# Mutating a nanobody against dynein axonemal light chain 1

The target was dynein axonemal light chain 1 from Hexamitidae: MSKATSCKDAIKAWAAKTGQKPEEAEVIKLFYQFPPIERMDASLSTLKGCVHLSLSSNNIDRIAGLNSLPNLKILSLGRNLIKRIEGLDGVKDTLEQLWISYNMIEKLAPLISLKRLRCLFIGNNLIASFGEVERLAELPDLQELVLIGNPLHQQHASTGNWRREVVRRLPGLKKLDGLPVTDDDRE

The starting nanobody, numbered sequentially like the target, was: QVQLQESGGGLVQAGGSLRLSCAASGRPISYLAFGWYRQAPGKEREFVATINPYGSTNYADSVKGRFTISRDNAKNTVYLQMNSLKPEDTAVYYCAASEDELSFTSRSEAFLDYWGQGTQVTVSS

Here is the predicted structure of the unmutated complex.
């Protein structure tokens, strides 16, 4: 079959399509490449002006290549093949939003270094215990969380207490699964 | 990749209702975010409403309480129910979508990846 699209070629095609210079652009969307991107690599670190990088809807299985993105605030990796949160140390001082739904992630502890993270969308992953959710309490700025579609959520669908169980562990949360946290959720 | 086609526009008297539909093709919409935007003659295109993959909605202040955005993932369709229409609602209405589930939180068109051709809504006084 066709070889995977490299990040370098995706950036080049994006620049040709948009007429923008990749090193200066604030929003760079490399989603849904054909053939899909399989590897994130160091070419992503040339995107010095990027505030919002999207690599969603590819075949990426490892987060990498983000060592020198000084302005990155929003990273979209939804609908990929990612099993582990890793490779984010280079953006930990700026990253505010991580959109990583529809992956295969089980462990959330690696996220605790992202001290500026305000928004985590991690629906439809493989999170199976509140022990993982409790680790997110170490994120001082976390306000918005999506967990629906994980085994943990599915296991609690019939109990009627899903939102209360999450909010009890994350009392600073403002939005859960797209809906504002209410007084009912805190009881 | 994803094509969007609006329908349901037309002429209606003030106080009336219309339901706009946005049919998507190319692939299932279950993880896409959608929005409706409108452009009156001589004006900039403006935000009307968004709905994310989880069903959360946002509305422009000018339409709150009168318009309702909804989605039917099984039919690959997004709707805008417009009630209590005013002449000021006259515009071309565009359906738009994003590959990113949260790109609509800022209301900015910069987050939208796909656009329909638009459908005319005319509200007579």
């Amino acid at each position: 079959m066709s070889k995977a699209t490299s990040c370098k070629d995706a950036i080049k095609a994006w620049a040709a399509k948009t007429g923008q210079k990749p090193e200066e652009a604030e929003v760079i969307k490399l989603f849904y490449q054909f053939p899909p991107i399989e590897r994130m690599d160091a070419s992503l670190s040339t995107l010095k002006g990027c505030v919002h990088l999207s690599l969603s809807s590819n075949n990426i299985d490892r987060i990498a290549g983000l060592n020198s993105l000084p302005n990155l605030k929003i990273l979209s990796l939804g609908r990929n093949l990612i099993k582990r949160i890793e490779g984010l140390d280079g953006v930990k001082d700026t990253l505010e939003q991580l959109w990583i739904s529809y992956n295969m992630i089980e462990k959330l502890a690696p996220l605790i270094s992202l001290k500026r993270l305000r928004c985590l969308f991690i629906g439809n992953n493989l999170i199976a215990s509140f022990g993982e959710v409790e680790r997110l309490a170490e994120l001082p700025d976390l306000q918005e969380l999506v967990l629906i579609g994980n085994p943990l959520h599915q296991q609690h669908a019939s109990t009627g207490n899903w939102r209360r169980e999450v909010v009890r562990r994350l009392p600073g949360l403002k939005k859960l699964d797209g809906l504002p946290v209410t007084d009912d959720d805190r009881e | 990749q994803v094509q969007l086609q609006e329908s349901g526009g037309g002429l209606v008297q003030a106080g009336g209702s219309l339901r706009l539909s946005c049919a998507a093709s190319g692939r299932p919409i279950s993880y896409l975010a959608f929005g409706w935007y409108r452009q009156a003659p001589g004006k900039e295109r403006e935000f009307v409403a968004t709905i994310n993959p989880y069903g959360s909605t946002n509305y422009a202040d000018s339409v709150k309480g009168r318009f309702t955005i909804s989605r039917d993932n099984a039919k690959n369709t997004v709707y805008l129910q417009m009630n209590s229409l005013k002449p000021e609602d006259t515009a071309v209405y565009y359906c738009a979508a994003s590959e990113d589930e949260l790109s609509f939180t800022s209301r900015s068109e910069a987050f939208l990846d796909y656009w329909g051709q638009g459908t005319q809504v005319t509200v007579s006084s």

All structures and effects on binding were predicted by computer rather than measured.

## Trial 1: D100T and L112Y

In the binder's CDR3 loop, Asp100 hydrogen-bonded to target Ser54, Ser56 and Ser76 and lay against Trp99; binder Leu112 grazed target Lys29. The pair seemed to leave predicted affinity lower. Thr100 kept only the tryptophan contact, and Tyr112 found no lasting partner. The lost serine bonds plausibly contributed, though neither mutation was tested alone.

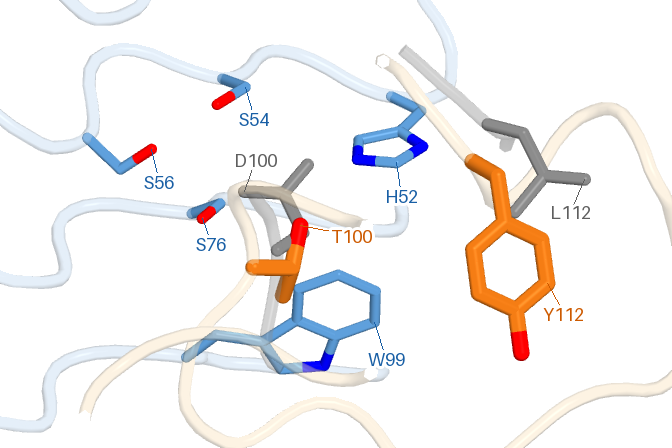
D100T and L112Y (old side chains gray, new orange) with target Ser54, Ser56, Ser76 and Trp99 (blue). Here and below, any dashes link polar atoms that lie close in one sampled model; a bond that most other predictions lack is treated as absent in the text.

## Trial 2: Y31M and D113W

Tyr31, in CDR1, rested on target Arg79 and Tyr102; Asp113, in CDR3, formed a salt bridge with target Lys29 and touched Phe31. If both were replaced, the nanobody was expected to bind far worse. No reliable binding geometry emerged to explain why.

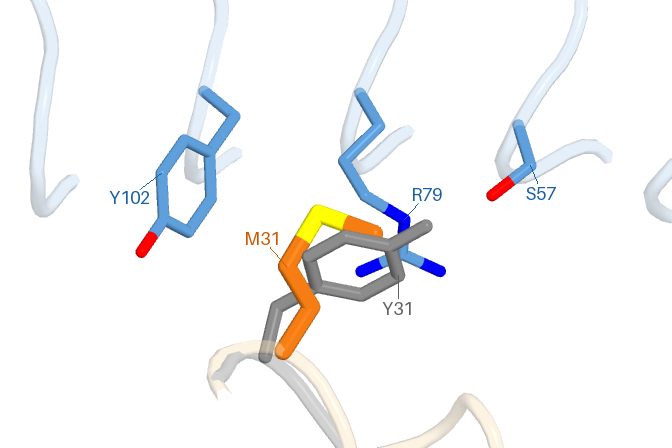
Y31M, superimposed on the incumbent's pose, with target Arg79 and Tyr102.

## Trial 3: E101R

Glu101 of CDR3 hydrogen-bonded to target Ser101 and leaned on Phe121. Arginine here worsened modelled binding greatly. It traded both contacts for one with target Trp99, while binder Ser56 and Ala110 lost contacts with target Gly178 and Lys29, respectively. The longer, positive side chain probably could not replace glutamate as a hydrogen-bond acceptor.

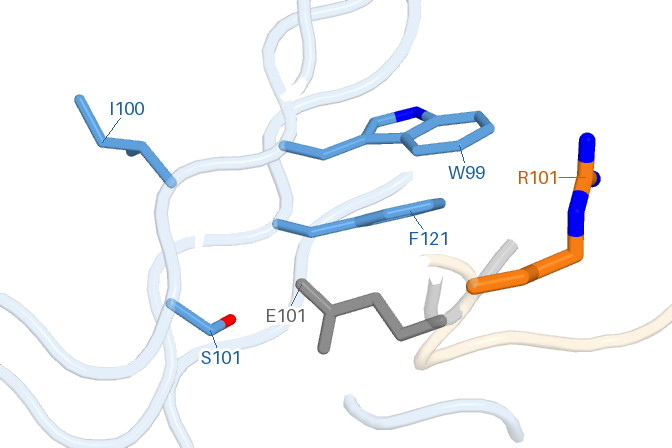
E101R with target Trp99, Ser101 and Phe121.

## Trial 4: D113E

This mutation lengthened the binder's acidic side chain beside target Lys29 and Phe31 by one methylene. The predicted outcome was a less stable complex. Glu113 retained both partners, salt bridge included, and binder Tyr54 gained contact with target Tyr102, so the contacts did not explain the decline.

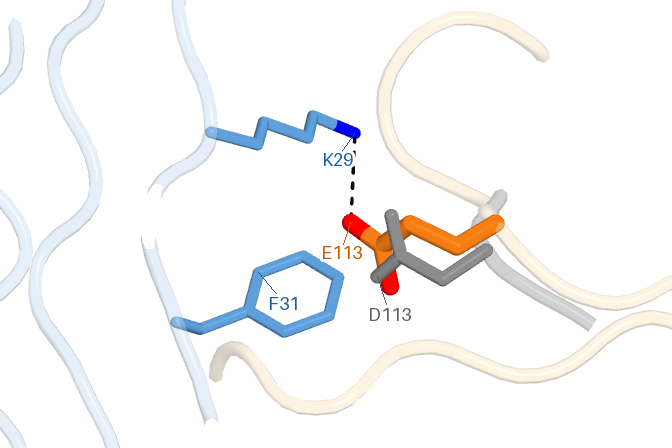
D113E with target Lys29 and Phe31.

## Trial 5: L102R and F111Y

In CDR3, Leu102 brushed target Phe121, while Phe111 lay against target His52 and hydrogen-bonded through its backbone to Lys29. Together the mutations appeared to leave computed affinity far lower. The variant could not be placed reliably, leaving the cause unresolved.

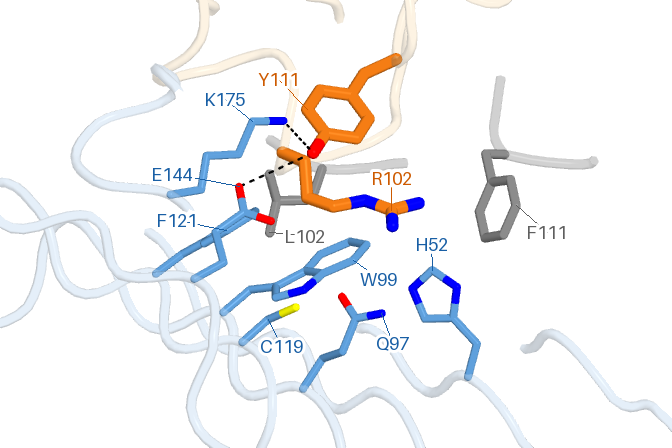
L102R and F111Y with target His52, Trp99, Phe121 and Lys175.

## Trial 6: E99L and S103Y

Glu99 of CDR3 touched target Phe31 and held Arg79 by a salt bridge and a backbone hydrogen bond; binder Ser103 scarcely reached target Trp99. With both mutations made, the nanobody was predicted to bind much worse. Its position became uncertain, so lost charge pairing and added bulk remained only possible explanations.

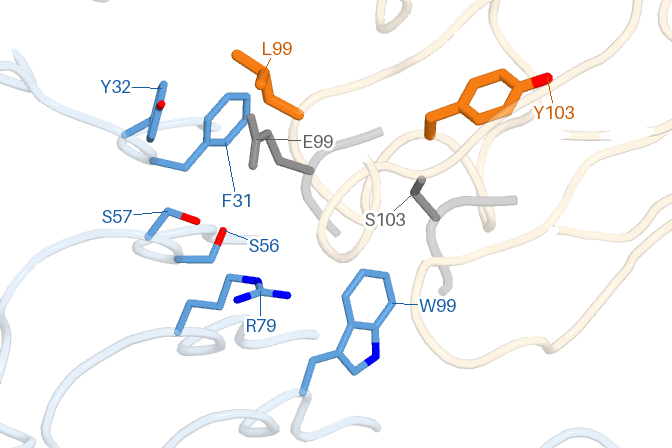
E99L and S103Y with target Phe31, Arg79 and Trp99.

## Trial 7: Y31D and D113V

These mutations replaced binder Tyr31, against target Arg79 and Tyr102, and binder Asp113, against target Lys29 and Phe31. The combination worsened predicted binding sharply and gave no trustworthy complex. As in trial 2, an aromatic ring and a salt-bridging carboxylate disappeared together, and either might have mattered.

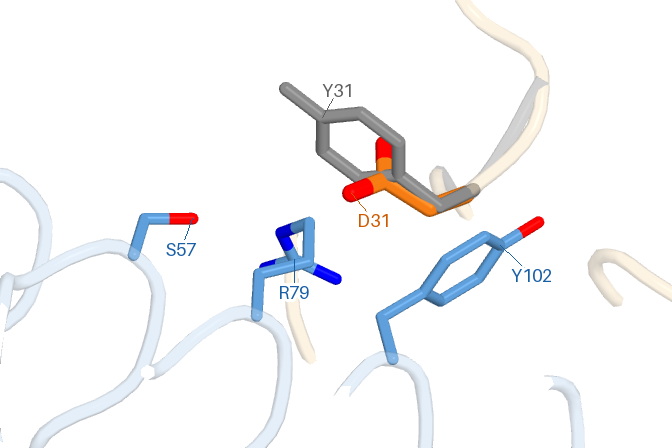
Y31D, superimposed on the incumbent's pose, with target Arg79 and Tyr102.

## Trial 8: S106I

Ser106 of CDR3 had no persistent contact with the target. The computed outcome of S106I was a more stable complex, and this variant replaced the starting design as the incumbent. Ile106 settled against target Trp99, while binder Ser56 and Ser103 gained hydrogen bonds to target Lys175 and Gln97, respectively. The branched hydrocarbon likely helped bury the indole ring and may have steadied the loop.

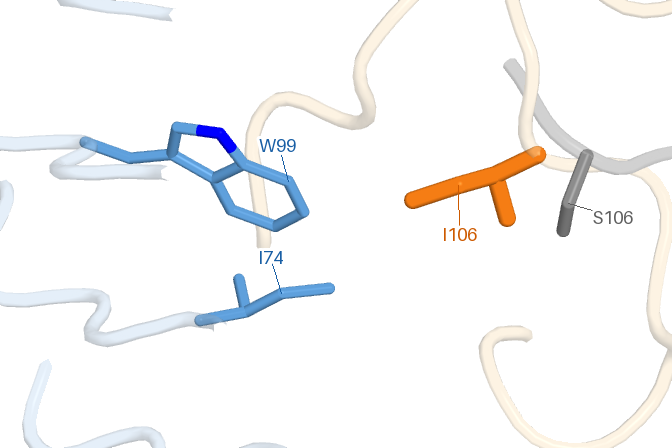
S106I with target Ile74 and Trp99.

## Trial 9: F104S and F111Y

In the incumbent's CDR3, Phe104 lay against target Glu144 and Lys175, and Phe111 against target His52 and Ile74, its backbone bonded to Lys29. The pair seemed to leave predicted affinity higher, and both mutations were carried forward.

Ser104 hydrogen-bonded to target Glu144 through side chain and backbone and still touched Lys175. Tyr111 kept the old contacts and added target Val27, while binder Ser103 reached target Phe121. A small hydroxyl plausibly suited the charged patch better than a phenyl ring, but the credit could not be divided. F111Y had also appeared in trial 5, showing that an unfavorable pair need not rule out both its members.

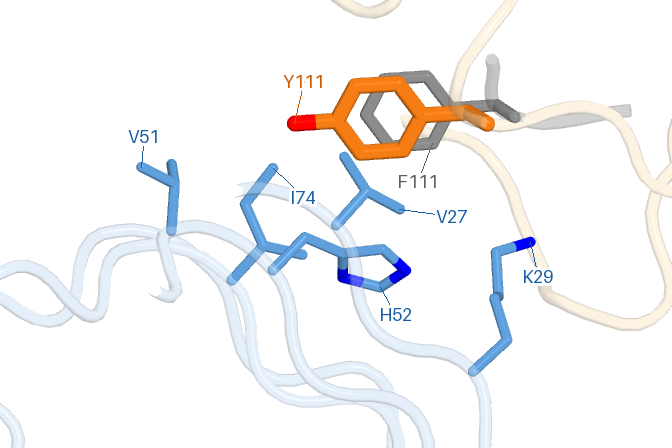
F111Y with target Val27, Lys29, His52 and Ile74.

## Trial 10: Y111D

The binder's new Tyr111 covered target Val27, His52 and Ile74. If aspartate took its place, binding was expected to be worse. Asp111 kept the backbone bond to target Lys29 and hydrogen-bonded to His52, but the ring's packing vanished, and binder Tyr31 lost target Tyr102. A polar bond apparently could not compensate for uncovering a largely nonpolar patch.

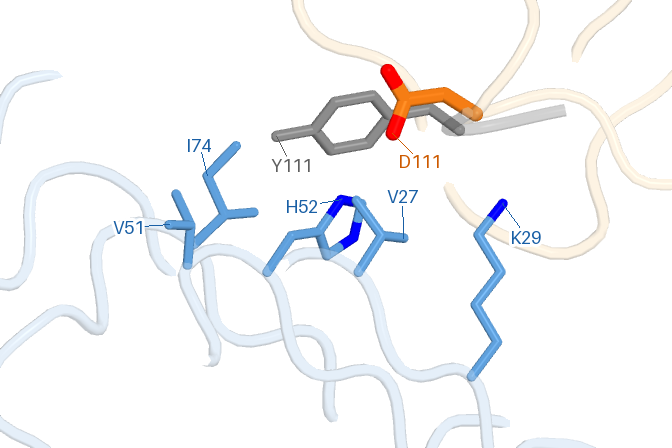
Y111D with target Val27, Lys29, His52 and Ile74.

## Trial 11: Y111T and D113W

The same binder tyrosine was replaced along with Asp113, the salt-bridge partner of target Lys29. This pairing worsened modelled binding severely. Thr111 retained only its backbone bond, Trp113 touched target Lys29 and Phe31 without pairing charges, and binder Asp100 lost its packing against target Ser76. Losing the ring, the charge or both probably accounted for the decline.

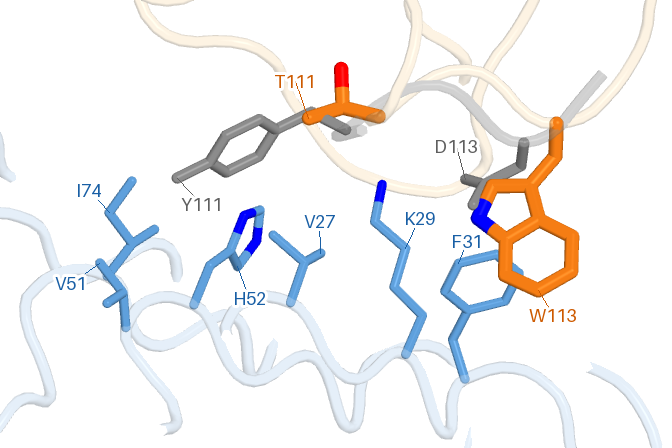
Y111T and D113W with target Val27, Lys29, Phe31 and His52.

## Trial 12: Y114E

Tyr114, at the end of CDR3, only skimmed target Phe31. The predicted outcome was a complex of about equal stability, and the incumbent stayed. Glu114 made no sustained contact, suggesting that this peripheral position contributed little.

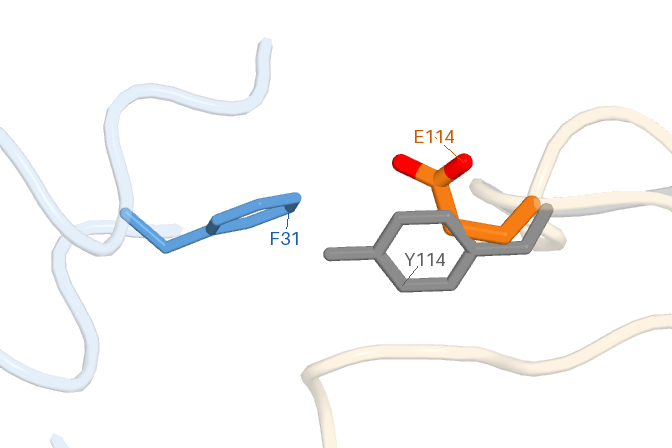
Y114E with target Phe31.

## Trial 13: R27Y and Y54K

Arg27 of CDR1 grazed target Tyr32, whereas Tyr54 of CDR2 hydrogen-bonded to target Ser101 and rested on Phe121 and Val146. The mutations appeared to leave computed affinity far lower, with no dependable binding arrangement. Tyr54 had more contacts to lose, but its role was not isolated.

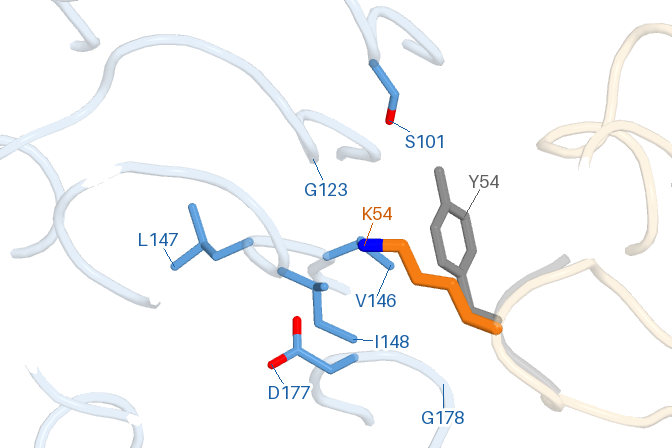
Y54K, superimposed on the incumbent's pose, with target Ser101, Val146 and Ile148.

## Trial 14: Y31W and D100F

Binder Tyr31 touched target Arg79 and Tyr102. Binder Asp100 now paired with target Lys29, besides engaging the serine cluster and Trp99. With both enlarged, the nanobody was predicted to bind far worse.

Trp31 kept only target Arg79. Phe100 spread across target Val27, Lys29, Phe31, His52, Ser54 and Trp99 but surrendered the polar bonds. Backbone hydrogen bonds appeared at binder Ala110 and Leu112 and disappeared at Glu99 and Ser104. Broader packing seemingly could not replace a specific polar network, although Y31W might also have hurt.

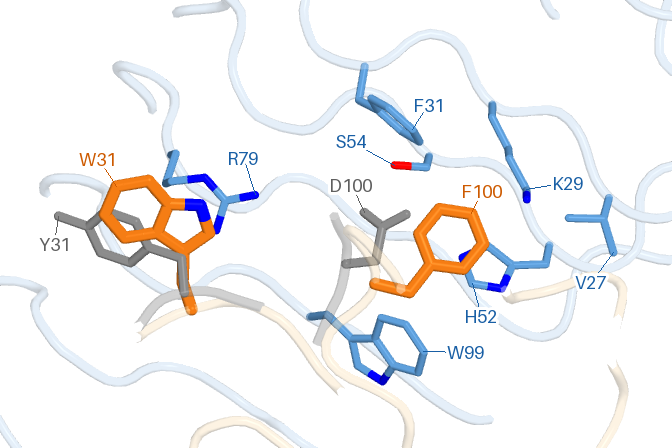
Y31W and D100F with target Lys29, Phe31, Ser54, Arg79 and Trp99.

## Trial 15: E101L

Binder Glu101 lay against target Trp99 and Phe121 while hydrogen-bonding to Ser101. Leucine here worsened predicted binding greatly and only grazed the tryptophan. Binder Leu102 gained target Phe121 as binder Tyr54 lost it. Binder Glu99 also lost its backbone bond to target Arg79, and binder Asp100 its salt bridge. Taken with E101R, this suggested that the carboxylate anchored the loop despite its aromatic surroundings.

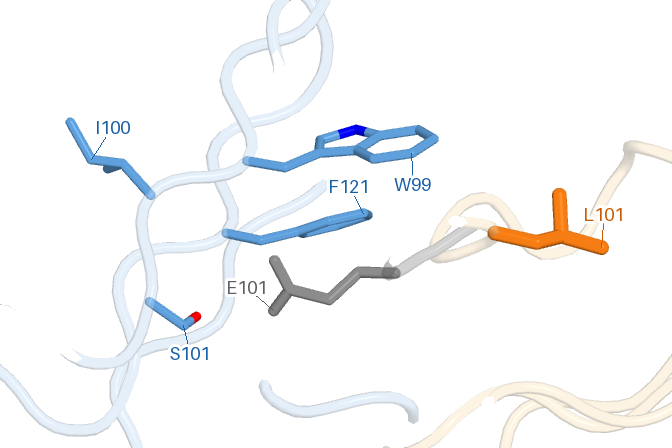
E101L with target Trp99, Ser101 and Phe121.

## The final design: F104S, S106I and F111Y

The best design came from trial 9 and was predicted to bind far better than the start: QVQLQESGGGLVQAGGSLRLSCAASGRPISYLAFGWYRQAPGKEREFVATINPYGSTNYADSVKGRFTISRDNAKNTVYLQMNSLKPEDTAVYYCAASEDELSSTIRSEAYLDYWGQGTQVTVSS

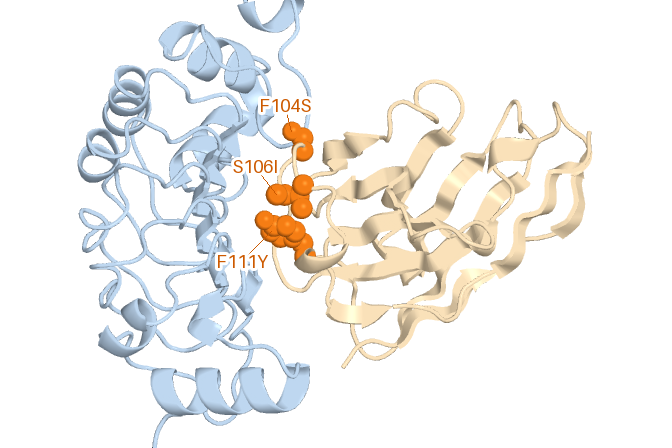
The final complex, target pale blue and binder pale orange, with the F104S, S106I and F111Y side chains as orange spheres.

The predictions favored an acidic CDR3: Asp100 for the target's serine cluster and Lys29, Glu101 for target Ser101, and Asp113, rather than glutamate, for target Lys29. They also favored nonpolar Ile106 against target Trp99 and an aromatic ring at binder position 111 over target Val27, His52 and Ile74. Support for binder Tyr31, Tyr54, Glu99 and the small, polar Ser104 came only from paired mutations. The predictions argued against shrinking binder residue 111 or exchanging the interface carboxylates for hydrophobic or positive side chains, even when the replacement touched more of the target.